Target, the transcription factor Pcc1 from Synchytrium: MTSNASLPYKAELHIPFPTSRQAHIARTVLQVDKDPRPSESNKELAVLDGNVLHVIYRANSLKLARAAVNGFMDHVILVIQTLESFDDEAAI

Starting binder, a 119-residue nanobody (VHH): EVQLVESGGGLVQPGGSLRLSCAASGRSTSGLSVGWFRQAPGQEREFVALIFWVGGVTDYSDSAKGRFTISRDNAKNTVYLQMNSLKPEDTGVYFCAATDVSNPREKYWGQGTQVTVSS

Folding the sequences together gives this model.
Amino acid sequence: MTSNASLPYKAELHIPFPTSRQAHIARTVLQVDKDPRPSESNKELAVLDGNVLHVIYRANSLKLARAAVNGFMDHVILVIQTLESFDDEAAI
Amino acid sequence: EVQLVESGGGLVQPGGSLRLSCAASGRSTSGLSVGWFRQAPGQEREFVALIFWVGGVTDYSDSAKGRFTISRDNAKNTVYLQMNSLKPEDTGVYFCAATDVSNPREKYWGQGTQVTVSS
């Protein structure tokens, strides 16, 4: 784990999901994406309160922190769209 | 455009097993999330299992958990549904569906394969 002191720029996200199951699926999928330069940024993911995906991004520059968060959010959207796509086919 | 073809359905006795295949063409399965749905006569189509585009991450309906396993073989461009301990209530037409991570608004469906569980 890279030390917080070496990565001073922090972004913190709280992303609620409709169910605990979906939050845990999202954490697992999103945790597979590795940071491309782990000495320059890292992410920590946990599920809180049963259904909230808690994300801490740390980076060595504001520009990198912003880019990392934007890329992460694109993947969050993709997970949500995937879950909705397969739920929508079960409804009439 | 992704094309999906299911196979492996058939007639099986209760307690038996079947392995369904969903063969993809037009795109690599490594960029697809693939799921299985089923529809019994007179019933709404229901979710069975999903394998995400990454990490072998899976999701199952309550009725499938512990009995069914979804898996992917990217070398054969095929997704499988291993169905064990089959019950008459598992009878129906099984469809695979896929979403492409590069174009997530599009969903592709197979034609379906019949599974009949009967003594």

The site was a largely helical face of the target, spanning Arg21 to Asp33 and His75 to Ile92. The binder met it with CDR2, CDR3 and framework residues, numbered here sequentially along the chain. All structures and binding outcomes were computed, and none was tested by experiment.

The first design carried Leu50Lys in CDR2. Predicted direction of binding: sharply downward. Leu50 had rested against target Phe86, whereas the lysine variant could not be placed reliably on the target. A charge was probably hard to accommodate beside that aromatic ring.

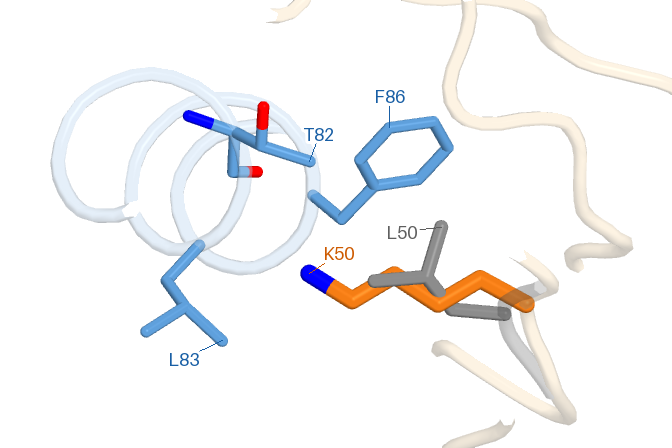
Leu50Lys laid onto the earlier pose near target Thr82, Leu83 and Phe86, with the old side chain gray, the new one orange and target residues blue. In every panel, a dashed line is a polar contact in that particular model; only those that persist from model to model count as bonds in the text.

With Val54Lys in CDR2, the predicted association improved. Valine had touched target Val32, while lysine lay against target Val29 and formed a salt bridge with Asp33. Its long chain seemed to suit a spot where nonpolar surface bordered an acid. This design became the running best.

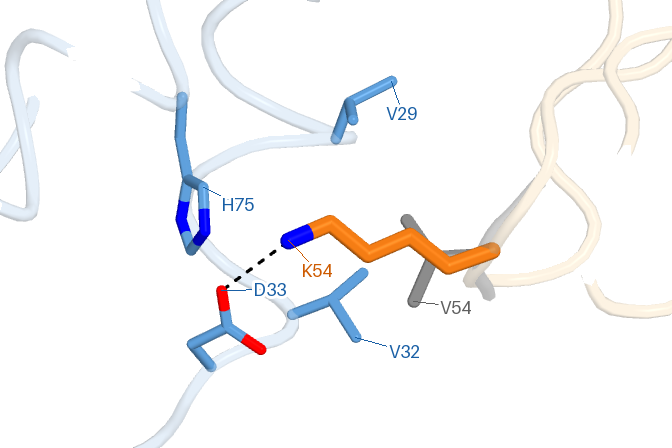
Val54Lys with target Val29, Val32, Asp33 and His75.

Relative to the running best, Lys107Ser in CDR3 greatly weakened the modelled association. Lysine had donated a hydrogen bond to the backbone of target Ser85. Serine, presumably too short to reach, made no lasting contact.

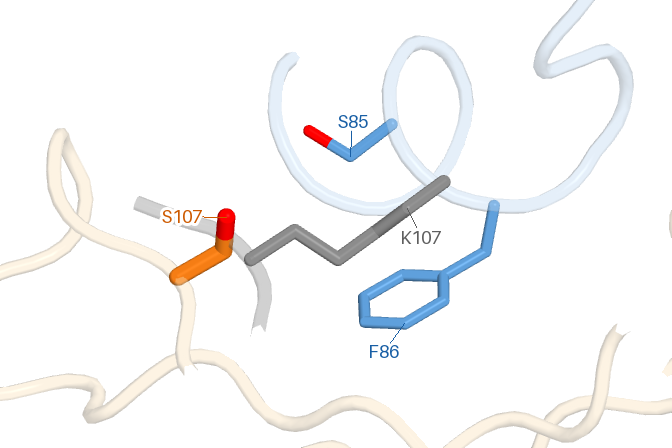
Lys107Ser with target Ser85 and Phe86.

For Ser33Gly + Phe52Tyr, predicted binding fell steeply, and no dependable complex emerged. In CDR1, binder Ser33 had only grazed target Thr82 and Phe86, but Phe52 in CDR2 had nestled among target Ile25, Val29, Thr82 and Leu83. An added hydroxyl might have fitted poorly there, though this design could not separate the two substitutions.

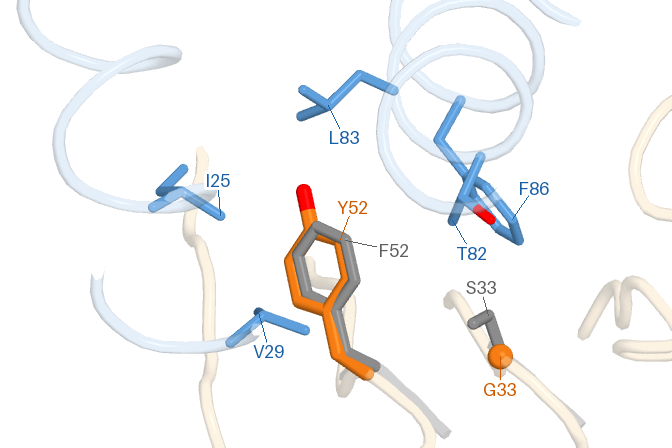
Ser33Gly + Phe52Tyr with target Ile25, Val29, Thr82, Leu83 and Phe86.

With Leu50Phe, the association appeared to deteriorate in the prediction. Phenylalanine kept the contact with target Phe86. Binder Phe37 and Arg45 picked up target Glu89, while binder Trp53 traded target Val29 for Thr82. The larger ring may have nudged the interface into a poorer fit.

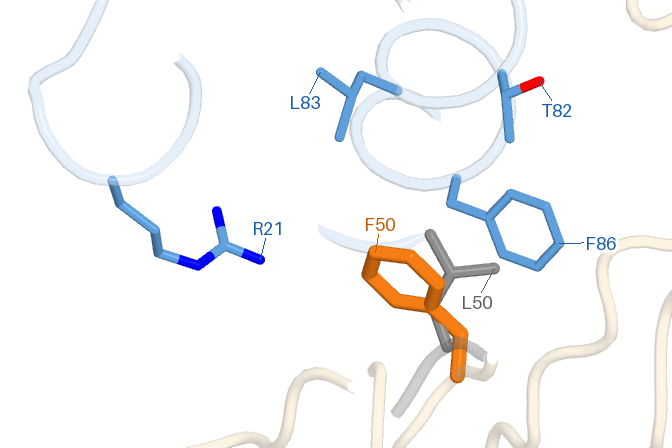
Leu50Phe with target Arg21, Thr82, Leu83 and Phe86.

Phe52Lys left the predicted association far weaker than that of the running best. The ring's contacts with target Ile25, Val29, Thr82 and Leu83 gave way to an uncertain binding mode, plausibly because this mostly nonpolar patch offered nothing to offset a charge.

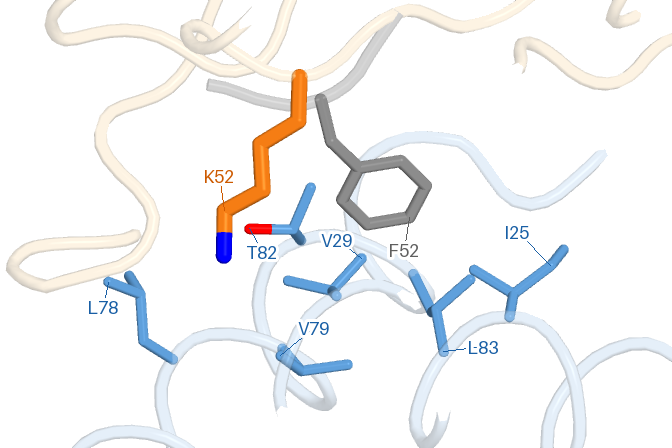
Phe52Lys laid onto the earlier pose, with target Ile25, Val29, Leu78, Val79, Thr82 and Leu83.

Leu50Ile came next. Predicted direction: downward. Isoleucine still met target Phe86, and binder Lys54 gained a hydrogen bond to target His75, so the contacts did not explain the decline. Branching nearer the backbone may have fitted less well.

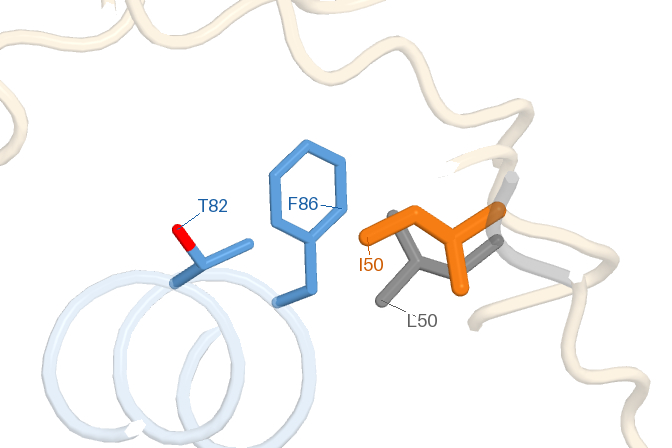
Leu50Ile with target Thr82 and Phe86.

With Ser33Leu + Gly35Arg in CDR1, the modelled association deteriorated badly. Both original residues had skimmed target Phe86. Now leucine pressed on target Thr82 and arginine paired with Glu89, but the binder shifted. Its Lys54, Asp59 and Thr99 lost their contacts with target Val29, Ile25 and Phe86, respectively. The combined bulk probably cost more than the new contacts returned.

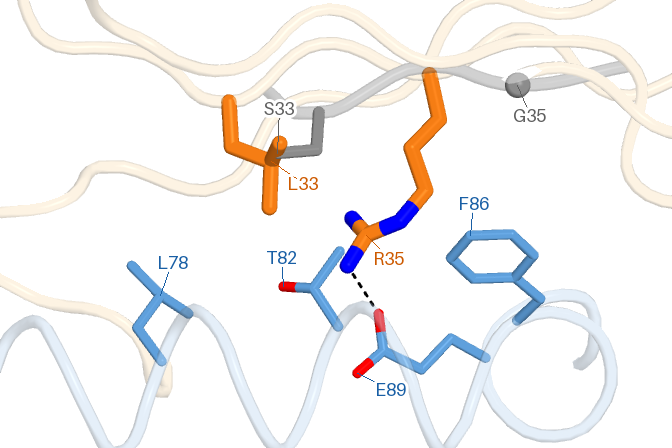
Ser33Leu + Gly35Arg with target Leu78, Thr82, Phe86 and Glu89.

Against the running best, Phe52Glu greatly weakened the predicted association. No reliable arrangement replaced the one in which the ring had joined target Ile25, Val29, Thr82 and Leu83. Charges of both signs had now fared badly here, suggesting a need for nonpolar surface.

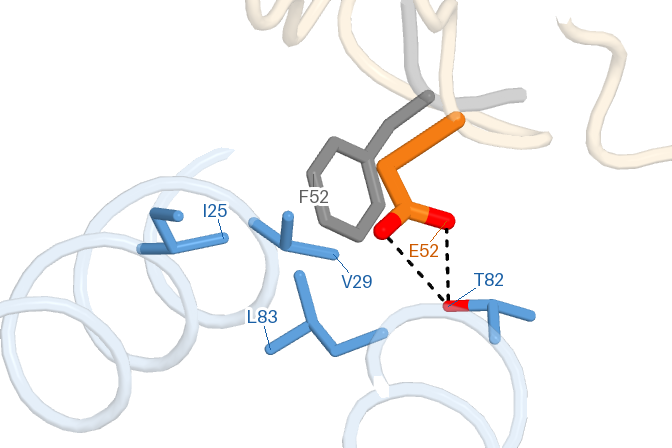
Phe52Glu with target Ile25, Val29, Thr82 and Leu83.

For Leu50Ser, computed binding went sharply downward. Serine still touched target Phe86, as did binder Ser33, and binder Lys54 reached target His75, but binder Trp53 lost target Val29. A small polar side chain probably covered Phe86 poorly. Taken together, the variants at position 50 suggested that both greasiness and shape mattered.

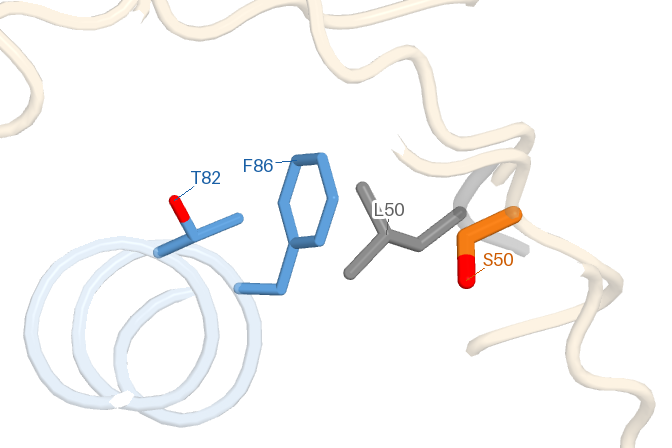
Leu50Ser with target Thr82 and Phe86.

With Ser33Gly alone, the predicted association worsened. Glycine kept a glancing contact with target Phe86 but none with Thr82. Binder Trp53 gained target Thr82, and binder Lys54 slipped off target Val29. The decline was milder than with Ser33Gly + Phe52Tyr, implying that the tyrosine had added harm of its own.

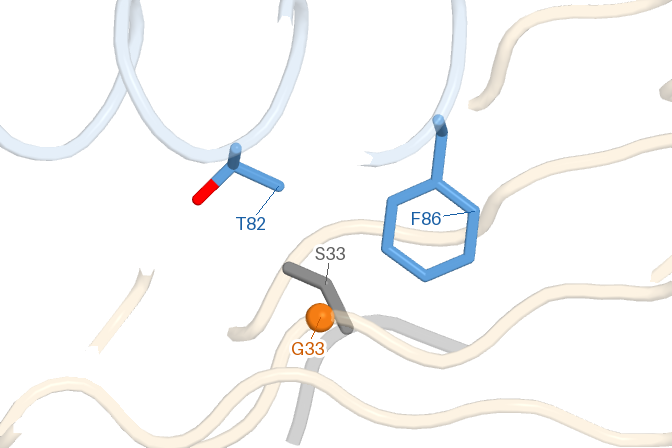
Ser33Gly with target Thr82 and Phe86.

Relative to the running best, Thr29Val + Gly56Asn strengthened the modelled association. Neither binder position, in CDR1 and CDR2 respectively, held a stable target contact before or after. Elsewhere, binder Leu50 gained target Thr82 and binder Lys54 hydrogen-bonded to target His75, while binder Trp53 lost target Val29. The effect was presumably indirect, perhaps through loop shape, and could not be assigned to either substitution. Both were carried forward.

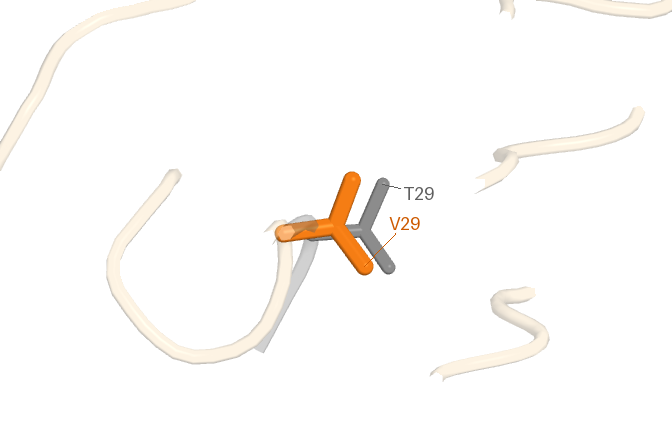
Thr29Val, with no target residue near enough to be drawn.

The next design carried Phe52Leu. Predicted direction: downward. Leucine retained target Val29 but gave up Ile25, Thr82 and Leu83, and new contacts elsewhere did not compensate. Being nonpolar seemed enough to preserve a binding mode, but spanning the patch apparently took the phenyl ring.

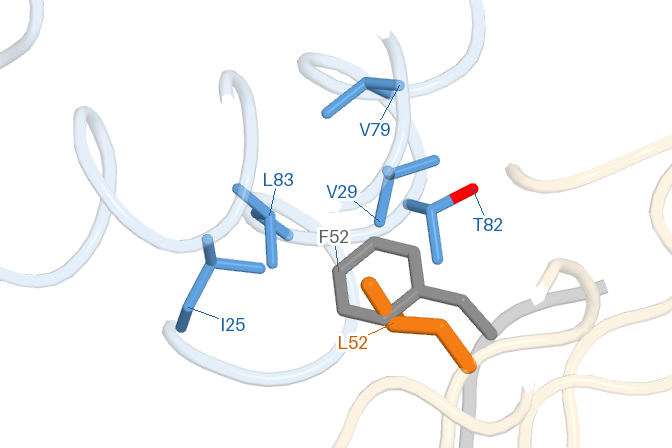
Phe52Leu with target Ile25, Val29, Val79, Thr82 and Leu83.

With Lys107Arg, the predicted association seemed to hold. Arginine stayed against target Ser85 without lysine's hydrogen bond to its backbone, which suggested that the bond was dispensable. The running best kept lysine.

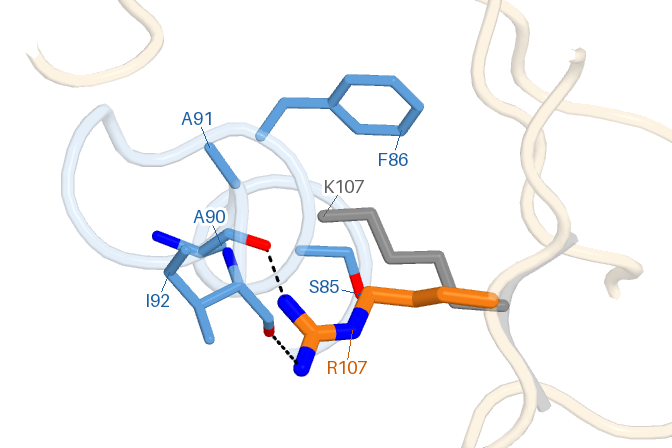
Lys107Arg with target Ser85, Phe86, Ala90, Ala91 and Ile92.

Lys107Met did not appreciably alter the computed association relative to the running best, and was not kept. Methionine lacked both the charge and the hydrogen bond, yet lay along target Ser85 and Phe86. Set beside the serine and arginine results, this pointed to length as the main requirement.

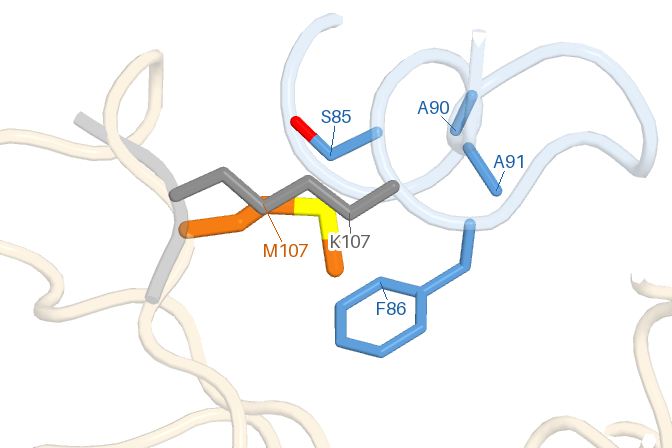
Lys107Met with target Ser85, Phe86, Ala90 and Ala91.

For Ser33His + Pro104Thr, predicted binding dropped steeply. Binder Ser33 had lightly brushed target Thr82 and Phe86, and Pro104 in CDR3 had sat against target Leu78 and Gln81. The variant found no convincing placement. Crowding by histidine, a looser loop without proline, or both could have been responsible.

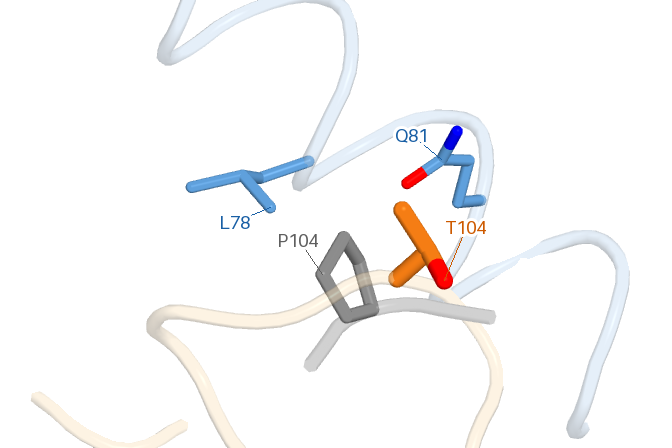
Pro104Thr with target Leu78 and Gln81.

With Gly55Tyr + Ala97Leu, the modelled association deteriorated. In CDR2, tyrosine lost glycine's faint contact with target Val32. In CDR3, leucine engaged target Phe86 and Glu89, where alanine had only skimmed Phe86. Other contacts formed, but binder Phe47, Leu50 and Lys54 lost target Phe86, Thr82 and His75, respectively. Added bulk may have unsettled the fit, with neither substitution separately to blame.

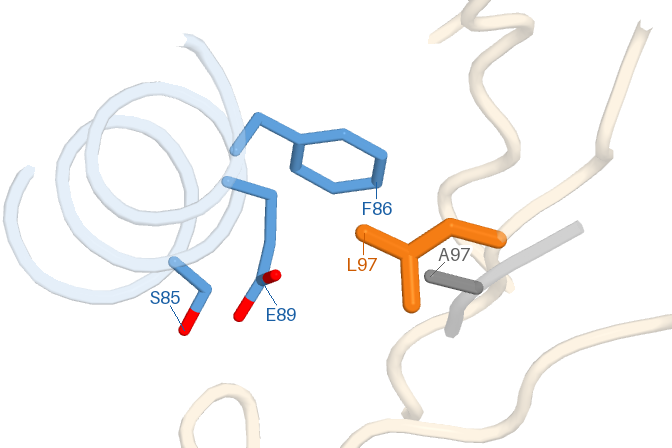
Ala97Leu with target Ser85, Phe86 and Glu89.

Relative to the running best, Asp59Thr in CDR2 strengthened the predicted association and was kept. Threonine gave up aspartate's salt bridge to target Arg21 but stayed against Ile25, a nonpolar neighbour that its methyl group probably suited better. Binder Ser33 gained target Phe86, binder Arg45 paired with target Glu89, and binder Phe47 moved from target Phe86 to Ile92. The contacts of binder Leu50 with target Thr82 and binder Lys54 with target His75 lapsed.

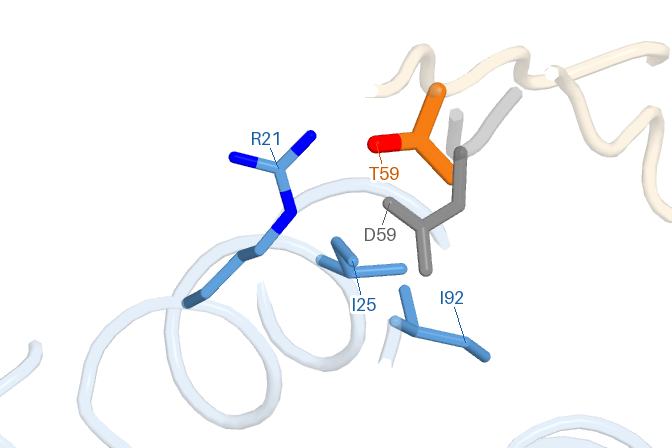
Asp59Thr with target Arg21, Ile25 and Ile92.

The best design overall carried Thr29Val + Val54Lys + Gly56Asn + Asp59Thr: EVQLVESGGGLVQPGGSLRLSCAASGRSVSGLSVGWFRQAPGQEREFVALIFWKGNVTTYSDSAKGRFTISRDNAKNTVYLQMNSLKPEDTGVYFCAATDVSNPREKYWGQGTQVTVSS

Its predicted binding was far better than that of the start, and its interface was modelled with confidence. Target Arg21 still had partners, now binder Asp62 and the backbone of Tyr60, and binder Arg105 formed a salt bridge with target Glu84.

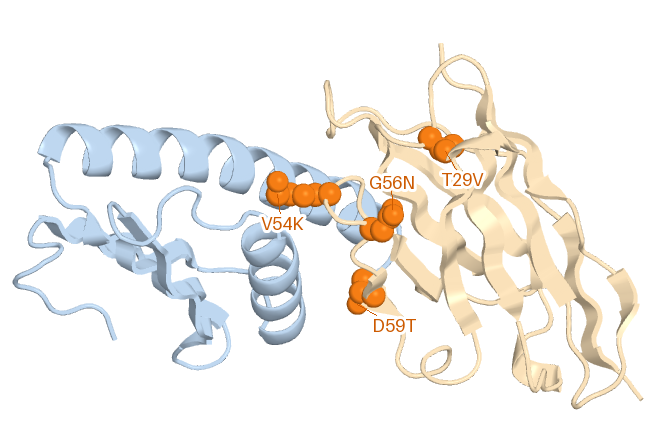
The final complex, with the target pale blue, the binder pale orange and side chains differing from the start shown as orange spheres.

For this target, the predictions favored a closely fitted nonpolar centre. Binder Phe52 spanned target Ile25, Val29, Thr82 and Leu83, with binder Trp53 nearby on target Leu78, Val79 and Thr82. Binder Leu50 covered target Phe86 and outperformed every replacement tried. Around this centre, they favored lysine at binder position 54 facing target Asp33, threonine over aspartate at 59 beside target Ile25, and a long side chain, charged or not, at 107 along target Ser85. Binder Val29 and Asn56 were favored as a pair.

The predictions disfavored charge at binder positions 50 and 52, a smaller or hydroxyl-bearing residue at 52, serine at 50 or 107, and glycine at 33. Enlarging the small binder residues at 33, 35, 55 and 97, or replacing Pro104, also fared poorly, though only in paired substitutions. An extra salt bridge or contact was no guarantee of better predicted binding.